# A nanobody against aspartate 1-decarboxylase, edit by edit

Aspartate 1-decarboxylase is the enzyme that converts aspartate to β-alanine, a precursor of coenzyme A. The site considered here combines short stretches of β-strand with neighboring loops, and presents a mixture of acidic, basic and nonpolar side chains. The binder is a nanobody of 115 residues.

Target sequence: MMRTLFKSKIHRATVTQADLHYVGSVTVDAALMEAADLLPGELVHIVDIDNGARLETYVIEGERGSGVIGINGAAAHLVHPGDLVILISYAQVDDAEARAFVPRVVHVDADNRIVALGSDASAPVPGSRTERSPQAVVAGG

Starting nanobody: EVQLVESGGGLVQAGESLRLSCAASGSSISNSVVGWYRQPPGKQREGVAAILTSGRIWYAESVKGRFAISKANAKNTVYLQMNSLRPEDTAVYYCKVQEGTDIYWGQGTQVTVSS

Modelled complex:
């Protein structure tokens, strides 16, 4: 049995550019791709924190160290420069492997520089004053 | 505590102008991403304009050439000048300030443009 598991996320990155006239994709700083185990052409989900939009596209490699998160094509109607996004990848993992599978969590600052690497999908951005862990959800509350 | 207070909304005729202000407290906007979003009746919140930490300014295509975002760091205030208003600009307008990866929203100010 194969399971679809959360593989990686780039958590709360800032969109740096968007252009309707580029071929549909998302351009991602190569350093972020490596940290999040993303290959060129890999499927990602993008969740926009600012407006609640969610979409799927594929990754194109951007200049290493640039901090680029570029929204290309029709997605630029939904996801805009200055928005916070989460880029999420999933993996198909055999059931036996799935039980020991460890995801990658990439935390970044406002310039999209990596500030922490981890494996806890529920972890807030380090030092955040507003983000809360879902582990703190009160049952029945 | 970070607070954002929008003002300057109201009822205007098509073709008129409004200037929205967003006064921030508890956070400095100097090194923050700032922006304006709007929620038209019965629709999702959508982006209007933003100033990134780099100073780059972005506008939605529907407002480009008519709206201007600015900020006054000394006053810790974000502005949206809205010219040539149209009925489709009718919405609740929200100010956003992003400090690091923390997003703060104002309570919103109503803008209504009658035909």
């Amino acid at each position: 049995m194969m399971r679809t598991l959360f593989k990686s996320k780039i958590h709360r990155a800032t969109v740096t550019q968007a252009d309707l006239h580029y071929v549909g994709s998302v351009t991602v700083d190569a350093a972020l791709m490596e940290a999040a185990d993303l290959l060129p052409g890999e499927l990602v989900h993008i969740v926009d924190i600012d407006n609640g939009a969610r979409l799927e596209t594929y990754v194109i490699e951007g200049e290493r160290g640039s901090g680029v998160i570029g929204i290309n094509g029709a997605a630029a109607h939904l996801v805009h420069p200055g928005d916070l996004v989460i880029l999420i990848s999933y993996a198909q993992v055999d059931d036996a492997e799935a039980r020991a599978f460890v995801p990658r969590v990439v935390h970044v600052d406002a310039d999209n520089r990596i500030v922490a690497l981890g494996s806890d999908a529920s972890a807030p951005v380090p030092g955040s004053r507003t983000e809360r862990s879902p582990q703190a959800v009160v049952a029945g509350g | 505590e970070v607070q954002l207070v929008e003002s300057g909304g109201g009822l205007v005729q098509a073709g008129e102008s409004l200037r929205l202000s967003c006064a921030a407290s508890g956070s400095s906007i100097s090194n923050s991403v700032v922006g304006w979003y709007r929620q038209p009746p019965g629709k999702q919140r959508e982006g209007v304009a933003a100033i990134l930490t780099s100073g780059r300014i972005w506008y939605a295509e529907s407002v480009k050439g008519r709206f201007a975002i600015s900020k006054a760091n000394a006053k810790n205030t974000v502005y949206l000048q809205m010219n040539s208003l149209r009925p489709e600009d009718t919405a609740v307008y929200y100010c956003k300030v992003q400090e690091g990866t923390d997003i703060y929203w104002g309570q919103g100010t109503q803008v209504t443009v009658s035909s």

Every structure and binding outcome below is a computed prediction rather than a measurement. Residues are numbered sequentially along each chain, without an antibody numbering scheme.

At the start, the nanobody's CDR2 lies against target residues T16, H80, P81 and G82, while its framework meets the target's D50 and D83. CDR3 reaches the target's R12, I49 and L84 and the loop from S128 to T130. Each trial edits the template, meaning the best design so far.

## Trial 1: E99D

E99, in the binder's CDR3, forms a salt bridge with the target's R129. Aspartate keeps the charge on a shorter side chain.

Predicted affinity is essentially unchanged, and the template stays as it is. D99 makes the same salt bridge, perhaps because the long, flexible arginine can reach either acid.

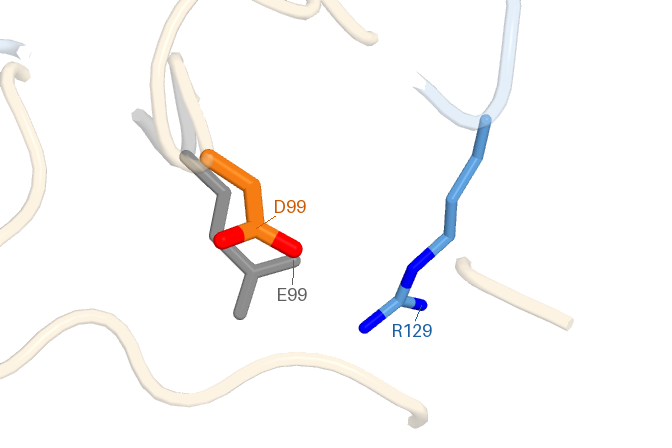
E99D beside target R129, with the old side chain in gray, the new one in orange and target residues in blue. Throughout, dashed lines are the polar contacts of just the one model drawn; the description keeps to bonds found in a majority of the models.

## Trial 2: T101D

T101 of CDR3 hydrogen-bonds through its backbone to the target's R12 and rests against both R12 and D109. The edit makes this neutral residue acidic.

The variant scores far below the template and is dropped. No reliable bound arrangement emerges. Although an acid might pair with R12, repulsion from the target's D109 or the cost of burying a charge may outweigh that attraction.

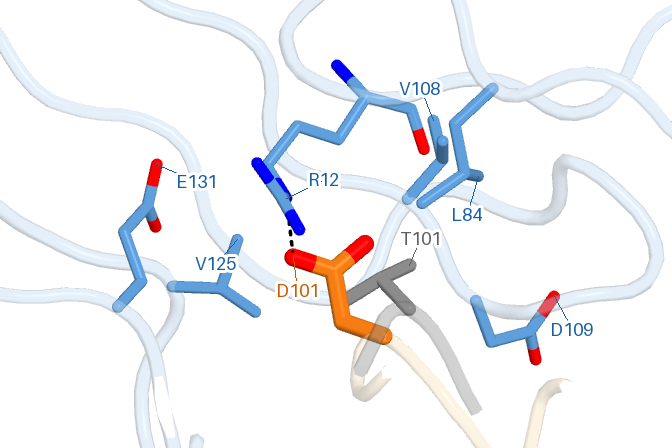
T101D among target residues R12, L84, D109 and E131.

## Trial 3: W58I

In CDR2, W58 lies against the target's H80 and P81. Isoleucine is also hydrophobic, but smaller and without a ring.

Predicted affinity decreases sharply, so W58 stays. The variant cannot be placed on the target with confidence. Aromatic faces stack well on proline and histidine, and a branched aliphatic chain is probably a poor substitute.

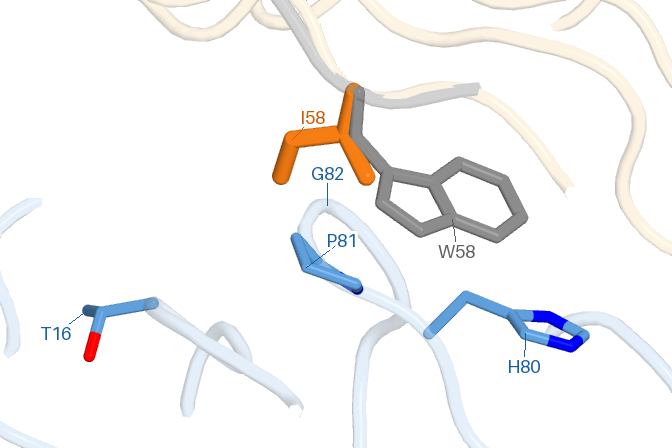
W58I near target H80 and P81, with the variant laid onto the earlier design's pose.

## Trial 4: T101G

This edit removes the side chain of binder T101, which touches the target's R12 and D109 while its backbone bonds to R12.

Predicted affinity increases, and T101G enters the template. G101 keeps the backbone hydrogen bond and gives up the packing. The main chain seems to be what counts here, and glycine may relieve crowding or let the loop turn more easily.

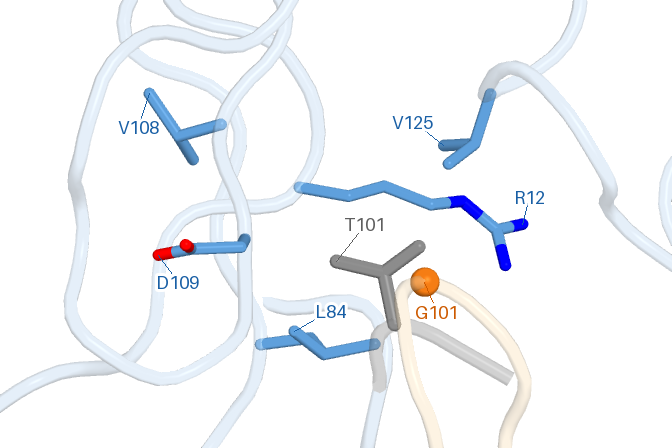
T101G near target R12, L84 and D109.

## Trial 5: D102Y

D102 of CDR3 nestles against the target's S128 and T130, hydrogen-bonding to both and to the backbone of R129 and T130. Tyrosine replaces the compact acid with a large ring.

The design scores below the template and is set aside. Y102 finds a hydrogen bond to the target's E131, but the former network is gone, as is the salt bridge from binder E99 to target R129. A carboxylate can accept hydrogen bonds from several directions, which likely suits this loop better than a lone hydroxyl.

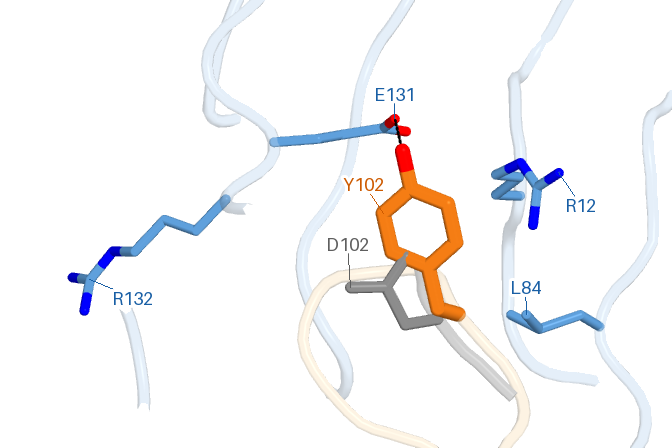
D102Y near target E131 and R132, with the old binder laid onto the new pose.

## Trial 6: G101P

Binder G101 meets the target through its backbone bond to R12. Proline exchanges the most flexible residue for the most constrained.

A large decrease in predicted affinity follows, and glycine is retained. P101 preserves the bond and even adds contact with the target's V125 and S128. The added contact does not account for the loss, which may come from the ring straining or crowding the loop.

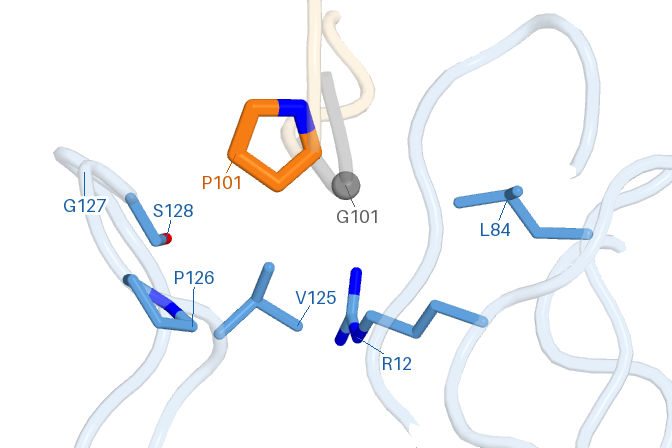
G101P with target R12, V125 and S128.

## Trial 7: Y104H

Y104, at the end of CDR3, leans on the target's T130. Histidine offers a smaller, more polar ring.

The variant scores about level with the template, which keeps its tyrosine. H104 only grazes T130, while binder V2 comes to rest on the target's R129. Either the original contact is worth little or the new one compensates.

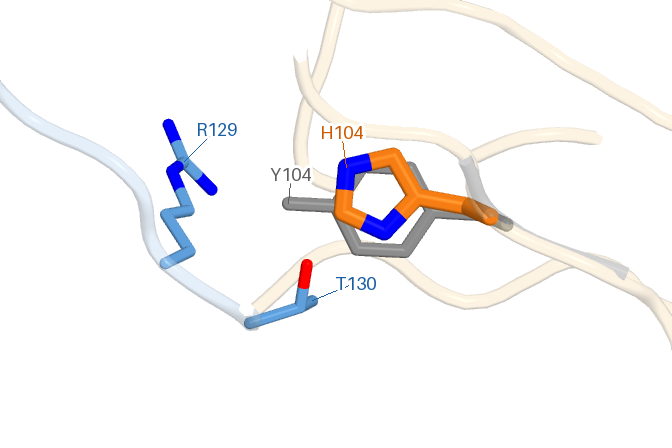
Y104H beside target R129 and T130.

## Trial 8: L52Y

L52 of CDR2 fits against the target's T16, P81 and G82. The edit introduces a longer, aromatic side chain with a polar tip.

Predicted affinity decreases steeply, with no dependable model of the complex, and leucine stays. The space that these target residues enclose is probably too shallow for tyrosine.

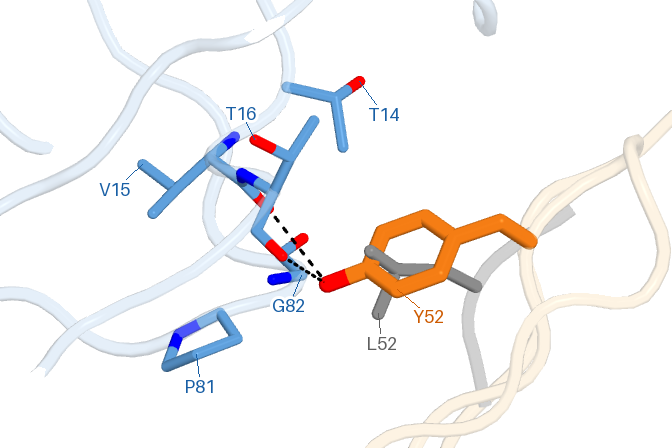
L52Y near target T16, P81 and G82.

## Trial 9: I103L

In the current template, I103 of CDR3 contacts the target's I49, D50 and L84. Leucine has the same size but branches one carbon farther from the backbone.

This variant scores above the template and replaces it, now carrying T101G+I103L. L103 stays against I49 and D50 but leaves L84. The contacts alone do not explain the gain; leucine's shape may simply fit with less strain.

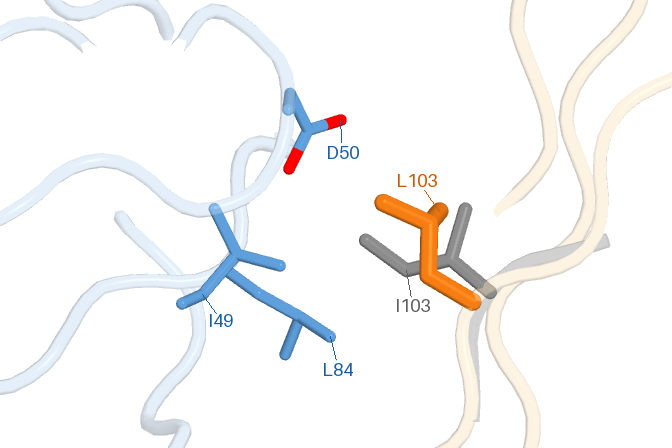
I103L with target I49, D50 and L84.

## Trial 10: G101T

Threonine returns to binder position 101, now with L103 nearby, replacing the glycine whose backbone bonds to the target's R12.

Predicted affinity decreases, so the template keeps G101. T101 holds the bond and presses on the target's R12 and L84. Binder Y37 gains a hydrogen bond to target D50 and binder D102 touches target R129, but binder K96 loses its salt bridge to target D83. Even a modest side chain here appears to disturb the surrounding fit.

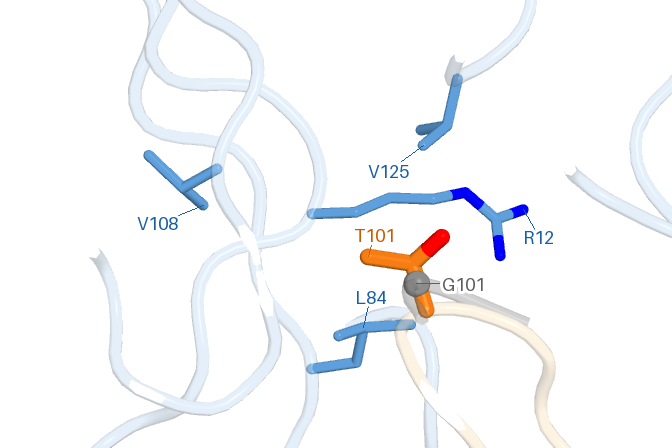
G101T near target R12 and L84.

## Trial 11: G101Y

Tyrosine now takes the place of binder G101, adding a bulky ring beside the backbone bond to the target's R12.

The result scores far below the template and is discarded. No convincing binding mode is found. Glycine outscores threonine, aspartate, proline and tyrosine at this position, which suggests a tight spot or a turn that needs its flexibility.

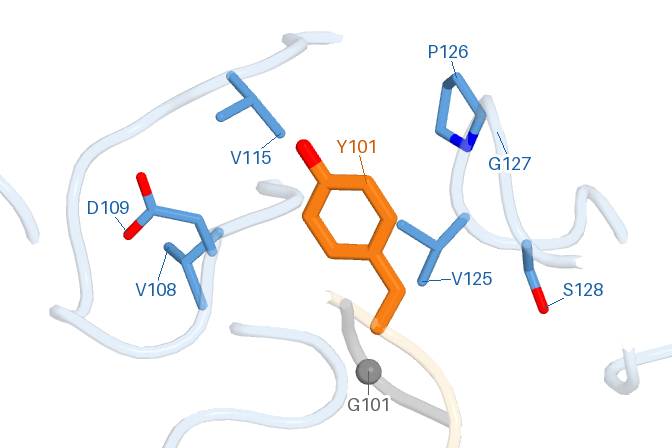
G101Y near target V108, D109, V125 and S128.

## Trial 12: A50Y

The binder's A50, in CDR2, makes only glancing contact with the target's P81 and G82. Tyrosine extends much farther from the same position.

Predicted affinity decreases greatly, and alanine remains. Y50 does lie against P81 and G82, and it hydrogen-bonds to the target's D83. However, binder L52 loses its hold on P81 and G82, and binder K96 its salt bridge to D83. The ring seems to displace neighbors that serve those same target residues better.

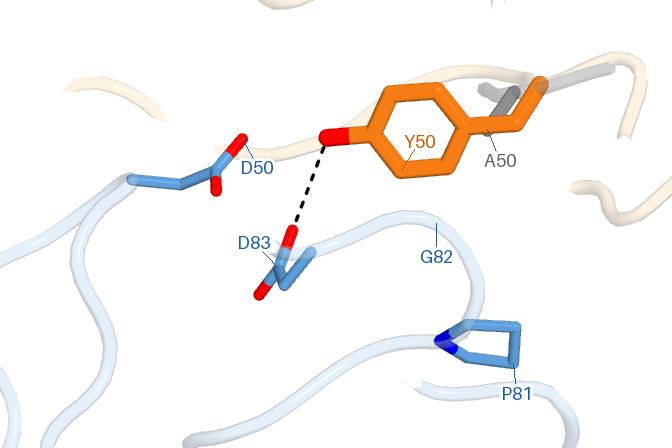
Binder edit A50Y with target D50, P81, G82 and D83.

## Trial 13: L103E

Binder L103 sits against the target's I49 and D50. Glutamate brings a negative charge to this hydrophobic position.

The variant falls far below the template in score and is not kept. E103 forms a salt bridge with the target's R12 and touches L84, but it also lies close to the like-charged D50. Binder R45 gains a bond to the backbone of that aspartate, while binder G26, V33 and L52 lose contacts with target R129, G82 and P81, respectively. Repulsion and the loss of packing on I49 plausibly unsettle the wider interface.

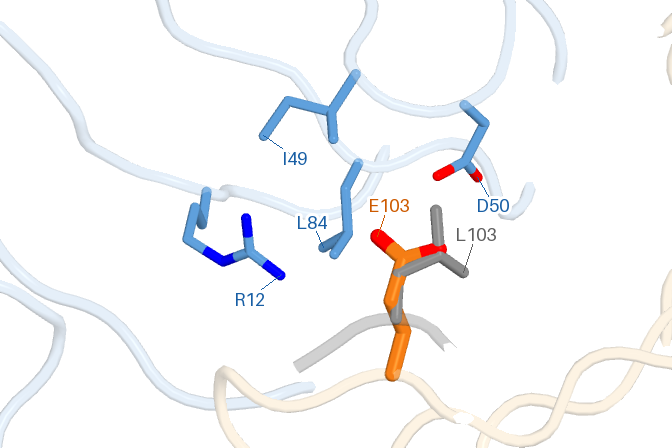
L103E among target R12, I49, D50 and L84.

## Trial 14: W58I

Isoleucine is tried again in place of binder W58, which covers the target's H80 and P81, this time on the T101G+I103L template.

Once more predicted affinity decreases sharply, and tryptophan is kept. Here the complex can be modelled: I58 touches the target's T16 and P81 but misses H80. Binder L52 slips off target P81 and G82, and binder Y37 trades packing on target D50 for a hydrogen bond. The broad indole probably helps seat its neighbors as well as making its own contacts.

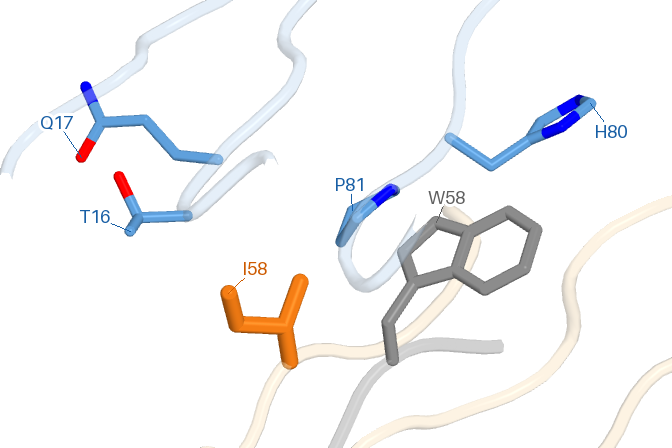
W58I near target T16, H80 and P81.

## Trial 15: S27W

S27, in the binder's CDR1, just brushes the target's R129. Tryptophan supplies a large ring of the kind that can stack on arginine.

Predicted affinity holds about steady, leaving the template unchanged. W27 makes no lasting contact with the target. Binder G26 loses its backbone bond to target R129, while binder Y37 gains packing and a hydrogen bond with target N51. Position 27 seems peripheral enough to tolerate bulk without profiting from it.

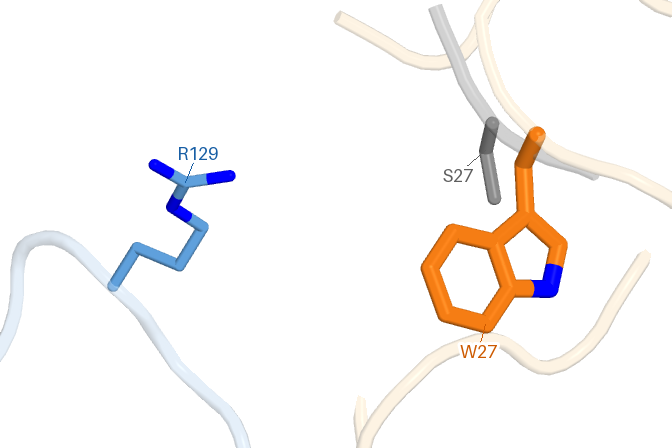
S27W near target R129.

## Trial 16: Q98I

Q98 of CDR3 hydrogen-bonds to the target's T14 and lies against L84. Isoleucine replaces its amide with a branched hydrocarbon.

Predicted affinity increases, and Q98I joins the template. I98 stays on L84 without the bond to T14, and binder Y37 gains packing and a hydrogen bond with the target's N51. Those Y37 contacts also appear with S27W, without a clear benefit, so the likelier reason is a better hydrophobic match to L84.

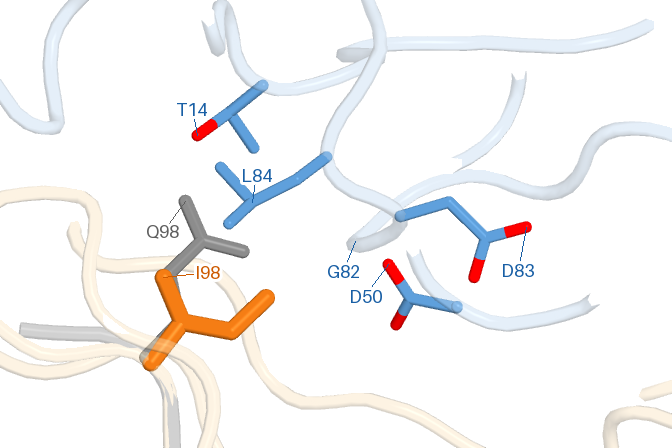
Q98I with target T14 and L84.

## Trial 17: K96V

K96, at the base of CDR3, forms salt bridges with the target's D50 and D83 and hydrogen-bonds to the backbone of G82. Valine is short and uncharged.

The variant scores far below the template, so lysine stays. No trustworthy bound structure is obtained. Valine can supply none of these polar interactions and probably leaves the aspartates without a countercharge.

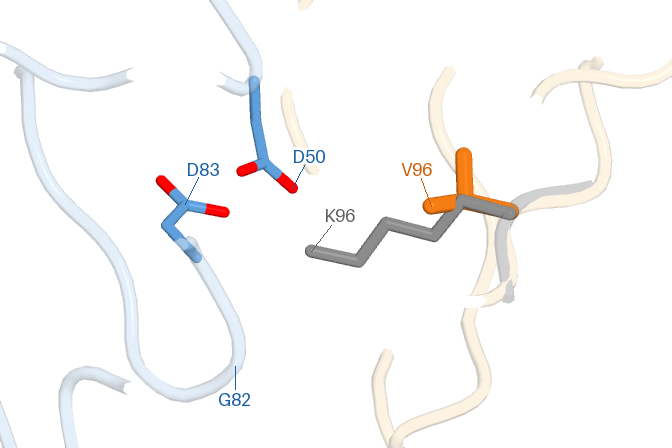
K96V near target D50, G82 and D83, with the variant laid onto the earlier design's pose.

## The final design

The best design overall carries Q98I+T101G+I103L, all in CDR3. It scores far above the starting nanobody, and its interface is predicted with confidence.

Final nanobody: EVQLVESGGGLVQAGESLRLSCAASGSSISNSVVGWYRQPPGKQREGVAAILTSGRIWYAESVKGRFAISKANAKNTVYLQMNSLRPEDTAVYYCKVIEGGDLYWGQGTQVTVSS

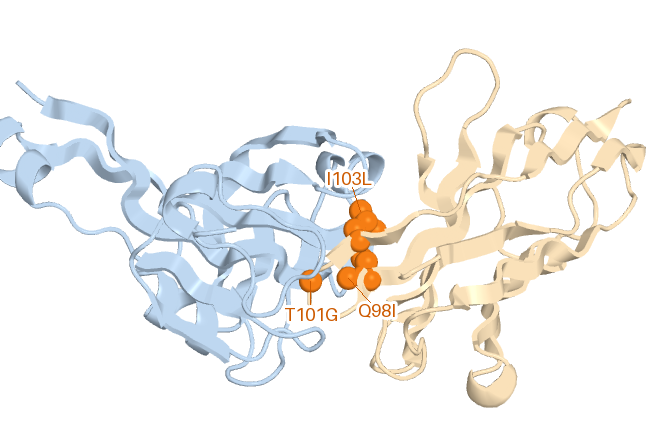
The final complex, with the target in pale blue, the binder in pale orange and the side chains that differ from the start as orange spheres.

## What this target wants from a binder

The predictions favor matched polar groups at the core of the site. Binder K96 provides a positive charge for the target's D50 and D83, and binder D102 a compact hydrogen-bond acceptor for the target's S128–T130 loop. Either acid at binder position 99 pairs with target R129.

Nonpolar contacts are favored when their shape fits: tryptophan at binder position 58 over target H80 and P81, leucine at 52 against target T16, P81 and G82, isoleucine at 98 on target L84, and leucine at 103 beside target I49. Position 101 does best as glycine, bonding to the target's R12 through backbone alone. Binder positions 27 and 104 tolerate the edits tried.

The predictions disfavor tyrosine at binder positions 50, 52 and 102, every side chain tried at 101, an acid at 103 near the target's D50, and trading away the ring at 58 or the charge at 96. On this surface, a new contact often fails to repay the disturbance to those already in place.